# Fitting a minibinder to an ABM domain-containing protein

How can a small helical protein grip a surface where charged side chains, nonpolar groups and exposed backbone lie side by side? Covering nonpolar surface is generally favorable, but each polar group taken out of water needs a suitable partner. A site on an ABM domain-containing protein from Streptomyces poses this problem to a 63-residue minibinder. All structures and outcomes here come from computer prediction, not laboratory measurement.

Target sequence: MPILAYHHSPDWTQELYQATIDQVIPDPDNLPSGMIAHYAAPLEGGGWQVVDVWESAEHHDRFLRERVIPAAQELNAPPFETEMTELYNSLIA

Starting binder: GIDIIPPYELFKKSKEELIELIKEKGKEYPEFLEEYEAKKEKGEPTKNELMNIIWVYSWKLSQ

The starting binder is the first working design, and each trial edits the current working design and is compared with it.

## Trial 1

Problem: What does Pro6→Leu do in the binder's opening loop?

Solution: It is predicted to be neutral and is not kept. Leucine retains proline's contact with target Arg65 but trades target Ile69 for Asp61. Nearby, binder Tyr8 swaps a hydrogen bond to target Glu58 for one from its backbone to Asp61, so gains and losses may cancel.

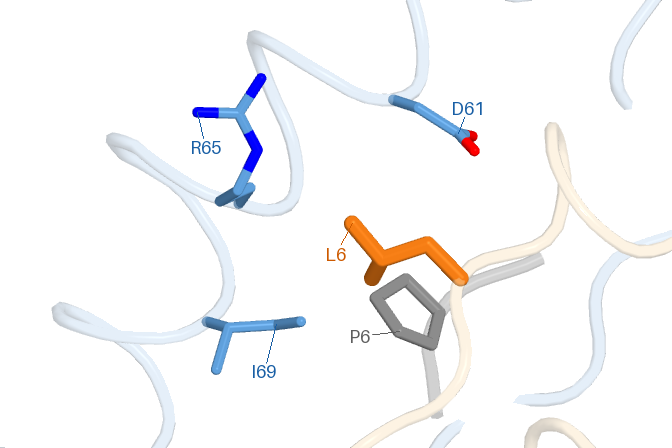
Pro6→Leu with target Asp61, Arg65 and Ile69; close-ups show the old side chain in gray, the new in orange and target residues in blue. Each close-up shows one of several predicted models, with close polar atoms joined by dashes; a bond that most other predictions lack is treated as absent in the text.

## Trial 2

Problem: How does the binder respond to Asn48→Gln + Lys60→Arg, both in its fourth helix?

Solution: Predicted affinity rises, and both edits enter the working design. Like asparagine, Gln48 lies against target Glu83 and hydrogen-bonds to the Met84 backbone. Like lysine, Arg60 rests on target Pro79. These unchanged contacts neither explain the gain nor show which edit supplies it.

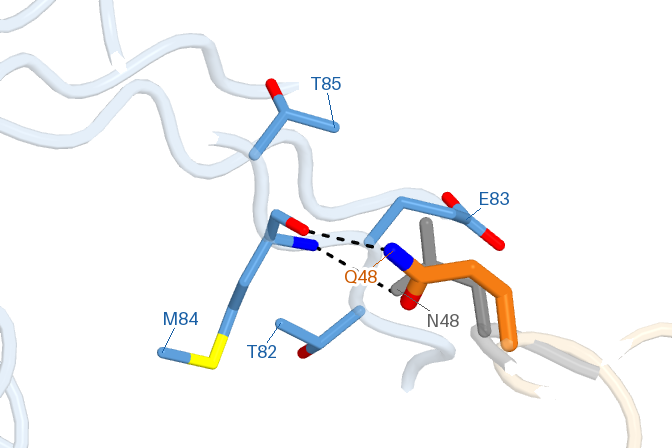
Asn48→Gln beside target Thr82, Glu83, Met84 and Thr85.

## Trial 3

Problem: What follows from Val56→His in the same helix?

Solution: Predicted affinity falls sharply, so valine stays. Valine touches target Pro79 and Glu81, whereas histidine keeps only Pro79, and binder Pro6 also loses target Arg65. The larger, polar ring may fit this spot poorly.

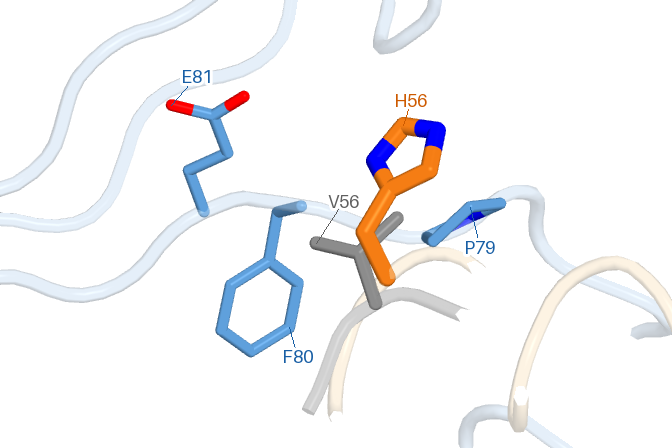
Val56→His with target Pro79, Phe80 and Glu81.

## Trial 4

Problem: Tyr8→Ala + Trp59→Met replaces aromatic residues in the first and fourth helices. What is the effect?

Solution: The pair is predicted to be deleterious and is dropped. Ala8 gives up tyrosine's hydrogen bond to target Glu58, but touches Met84 and bonds through its backbone to Asp61. Trp59 covers target Ala72, Pro78, Pro79 and Phe80 and bonds to the Ala77 backbone, while methionine reaches only Pro79. That shrunken footprint is a plausible cause, though this trial cannot separate the edits.

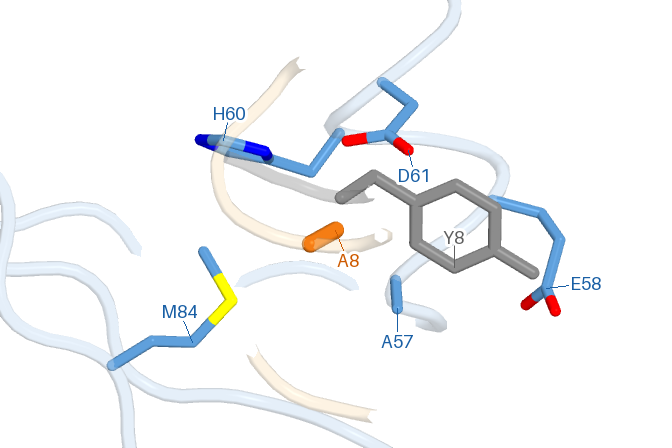
Tyr8→Ala near target Ala57, Glu58, Asp61 and Met84.

## Trial 5

Problem: How does Pro7→Phe + Asn52→Lys fare, again altering the first and fourth helices?

Solution: It is predicted to be strongly deleterious, and neither edit is kept. Pro7 normally sits against target Leu64 and Thr82, while binder Asn52 hydrogen-bonds to target Glu83 and the Thr82 backbone. The edited binder cannot be placed reliably, leaving no new contacts to interpret.

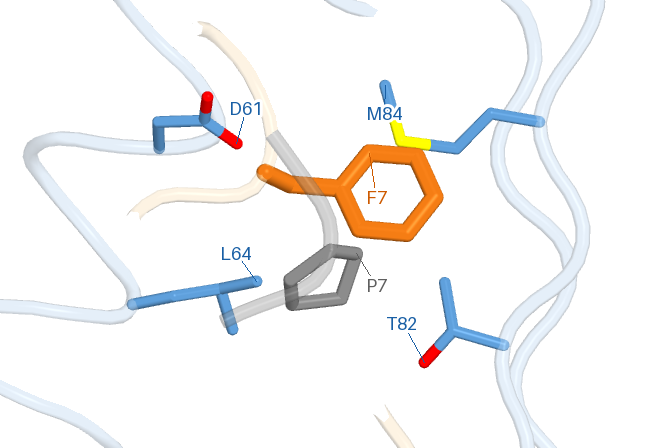
Pro7→Phe with target Asp61, Leu64, Thr82 and Met84.

## Trial 6

Problem: What does Tyr8→Ala do alone?

Solution: It is predicted to be beneficial and joins the working design. Ala8 loses target Glu58 but keeps Ala57 and Asp61, bonding to the latter through its own backbone. Binder Pro6, Pro7 and Phe11 gain target Asp61, His60 and Thr85, respectively, suggesting that a small side chain lets the first helix settle closer. This also points to Trp59→Met as the liability in trial 4.

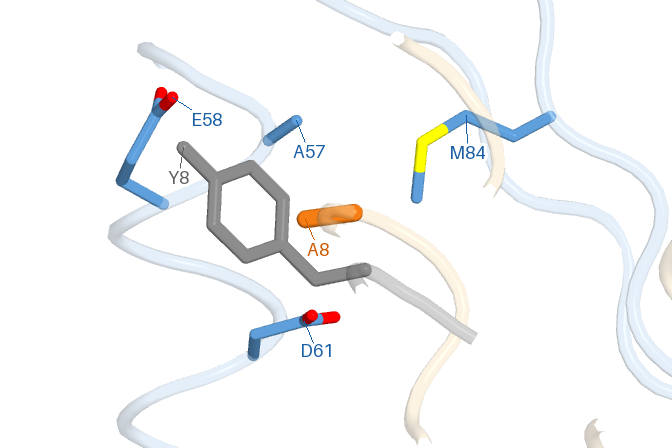
Tyr8→Ala facing target Ala57, Glu58, Asp61 and Met84.

## Trial 7

Problem: Phe11→Ser + Asn52→Arg shrinks a first-helix residue and adds charge to the fourth helix. What results?

Solution: Predicted affinity falls steeply, and the pair is discarded. No dependable binding arrangement emerges. Serine may fail to replace the Phe11 ring along target Met84, Thr85 and Glu86, or arginine may be too long to reproduce asparagine's hydrogen bonds, despite the acidic surroundings.

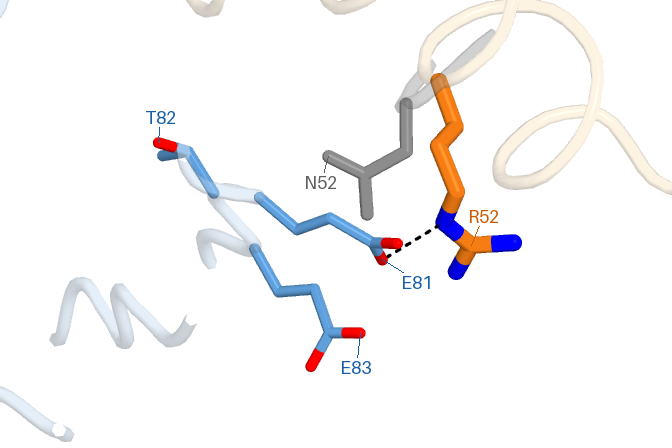
Asn52→Arg beside target Glu81, Thr82 and Glu83.

## Trial 8

Problem: What happens with Trp59→Gln, near the binder's C-terminus?

Solution: Predicted affinity falls, so tryptophan remains. Glutamine keeps target Pro79 and adds a hydrogen bond to the Phe80 backbone, but loses the ring's packing against Ala72 and Phe80. The new bond apparently does not repay the lost nonpolar contact.

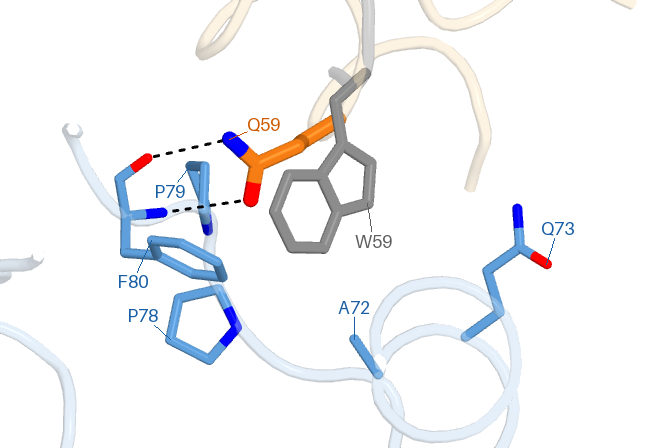
Trp59→Gln with target Ala72, Pro79 and Phe80.

## Trial 9

Problem: Pro7→Ala + Arg60→Lys removes a rigid ring and restores a starting residue. How does the design respond?

Solution: The combination is predicted to be highly deleterious and is set aside. Beforehand, Pro7 meets target His60, Leu64 and Thr82, and binder Arg60 meets target Pro79. Afterward, the binder's position is uncertain. Since lysine reaches Pro79 in the starting design, losing proline is the likelier cause, though that edit is not isolated.

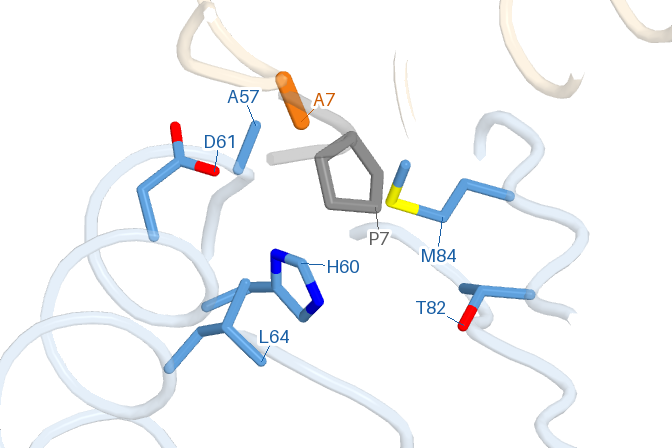
Pro7→Ala among target His60, Leu64 and Thr82.

## Trial 10

Problem: What comes of Phe11→Ser + Gln48→Asn?

Solution: There is a large fall in predicted affinity, and the working design stands. Asn48 preserves glutamine's contact with target Glu83 and its bond to the Met84 backbone. Ser11, however, only grazes target Met84 and loses Thr85 and Glu86. The missing ring probably matters, but undoing part of trial 2 may contribute.

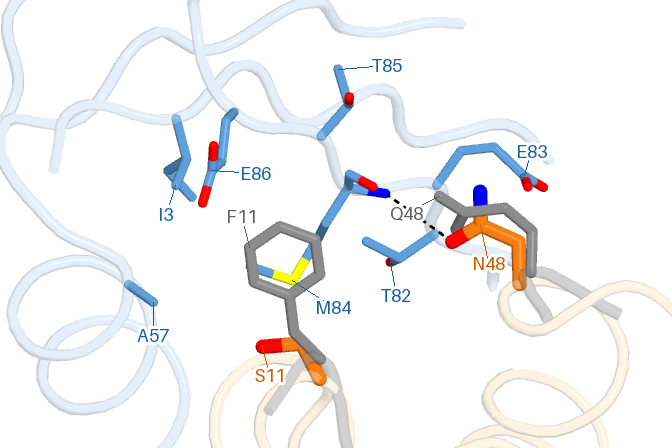
Phe11→Ser + Gln48→Asn along target Glu83, Met84, Thr85 and Glu86.

## Trial 11

Problem: How do the adjacent first-helix edits Pro7→Gln + Ala8→Tyr perform?

Solution: Together they are predicted to be severely deleterious, so both are dropped. Gln7 keeps proline's neighbors and hydrogen-bonds to target Thr82, while binder Trp55 loses its bond to that residue, possibly through competition. Tyr8 regains target Glu58 but reverses the favorable edit of trial 6, so glutamine cannot take all the blame.

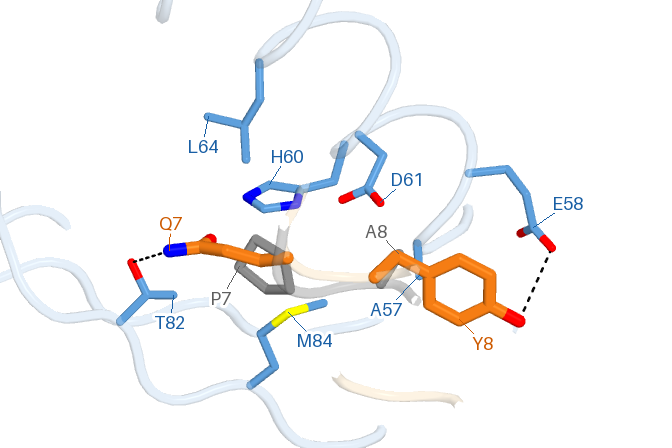
Pro7→Gln + Ala8→Tyr with target Glu58, His60, Asp61, Leu64 and Thr82.

## Trial 12

Problem: What is the effect of Trp59→Ala, which leaves a methyl side chain?

Solution: Predicted affinity falls greatly, and the edit is rejected. Tryptophan's contacts with target Ala72, Pro79 and Phe80 vanish without a lasting replacement, and binder Trp55 loses its bond to target Thr82. Methionine and glutamine still reach Pro79, which may explain their milder penalties.

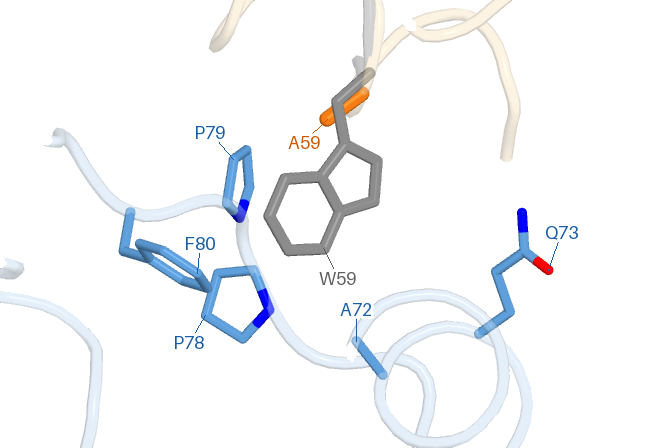
Trp59→Ala opposite target Ala72, Pro79 and Phe80.

## Trial 13

Problem: How does a branched hydrocarbon, Pro7→Ile, serve at the start of the first helix?

Solution: The edit is predicted to be strongly deleterious, so proline stays. Its fit against target His60, Leu64 and Thr82 gives way to a complex that cannot be modelled with confidence. Proline's compact shape and constrained backbone probably count for more than nonpolar character alone.

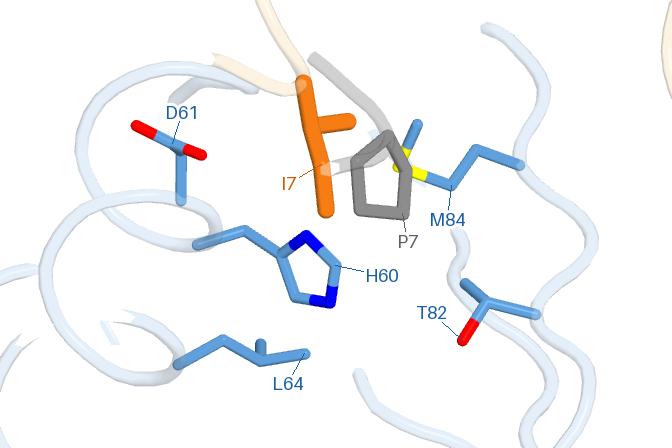
Pro7→Ile near target His60, Leu64 and Thr82.

## Trial 14

Problem: What does Phe11→Asn do in the first helix?

Solution: Predicted affinity falls a long way, and phenylalanine is retained. Its ring spans target Met84, Thr85 and Glu86, whereas asparagine finds no stable partner. This single edit supports the idea that lost ring packing also hurts the serine variants.

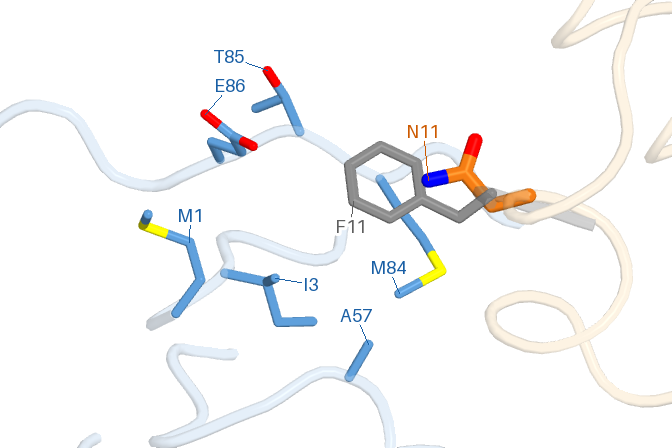
Phe11→Asn beside target Met84, Thr85 and Glu86.

## Trial 15

Problem: Asn52→Asp changes charge while nearly preserving shape. What is the outcome?

Solution: It is predicted to be very deleterious and is not adopted. Aspartate still bonds to the target's Thr82 backbone, but loses the bond to Glu83 and brings negative charge close to Glu81 and Glu83. Repulsion and the loss of the amide donor are likely causes.

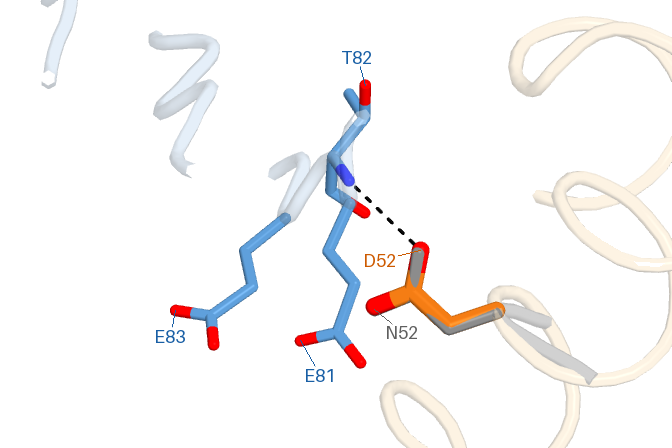
Asn52→Asp with target Glu81, Thr82 and Glu83.

## Trial 16

Problem: What follows when Gln48→Ile makes a fourth-helix position nonpolar?

Solution: Predicted affinity falls heavily, so glutamine remains. Its contact with target Glu83 and its bond to the Met84 backbone disappear. The binder docks differently, with isoleucine against target Asp61, Thr82 and Met84. The amide may help hold the helix in register with the target strand.

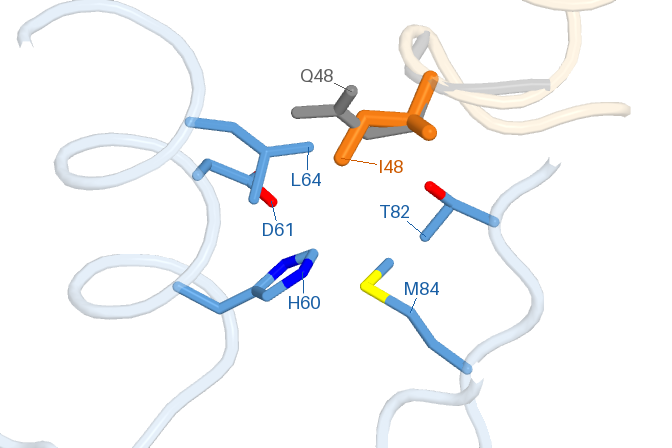
Gln48→Ile with target Asp61, Thr82 and Met84, the old binder superimposed on the new arrangement.

## Trial 17

Problem: What does Pro6→Leu do in the current working design?

Solution: Predicted affinity rises greatly, and the edit is kept. Leucine preserves proline's contacts with target Asp61 and Arg65 and adds nonpolar Leu64, which it does not reach in trial 1. Nearby binder Ala8 may make this possible, although the two backgrounds also differ at positions 48 and 60.

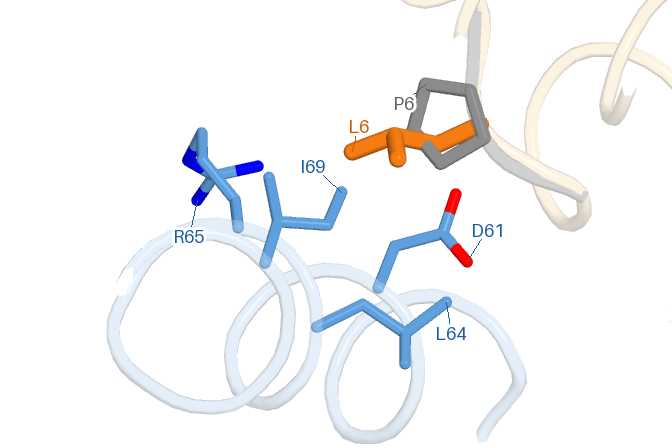
Pro6→Leu with target Asp61, Leu64, Arg65 and Ile69.

## What this target wants

The best design carries Pro6→Leu + Tyr8→Ala + Asn48→Gln + Lys60→Arg. Its interface is modelled with confidence, and its predicted affinity is far above the starting binder's.

Final binder: GIDIILPAELFKKSKEELIELIKEKGKEYPEFLEEYEAKKEKGEPTKQELMNIIWVYSWRLSQ

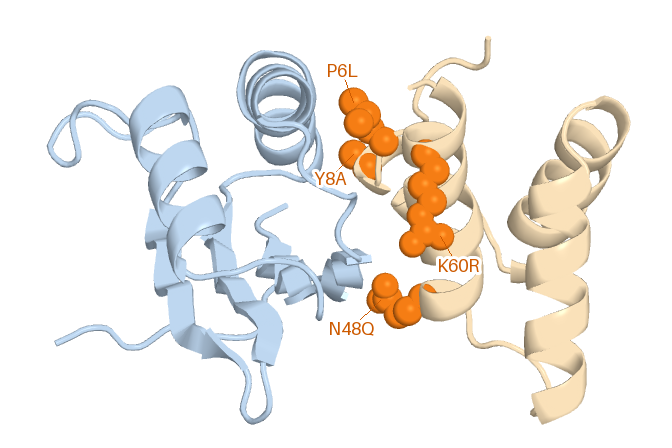
The final complex, with the target pale blue, the binder pale orange and side chains that differ from the start as orange spheres.

Against the target's helical face, the predictions favor proline at binder position 7, a small residue at 8 and, in that setting, leucine at 6 reaching target Leu64.

Along the target strand from Glu81 to Glu86, they favor a phenyl ring at binder position 11 and neutral amides at 48 and 52 that hydrogen-bond to the backbone. Around target Pro79 and Phe80, they favor compact Val56 and broad Trp59 on the binder. Arg60 also sits here, though its benefit is seen only together with Gln48. Binder Trp55 bridges target Leu64, Ile69 and Phe80 and looks central, but no edit tests it.

The predictions argue against replacing binder Pro7, stripping the rings from 11 or 59, or placing histidine at 56, isoleucine at 48 or a negative charge at 52.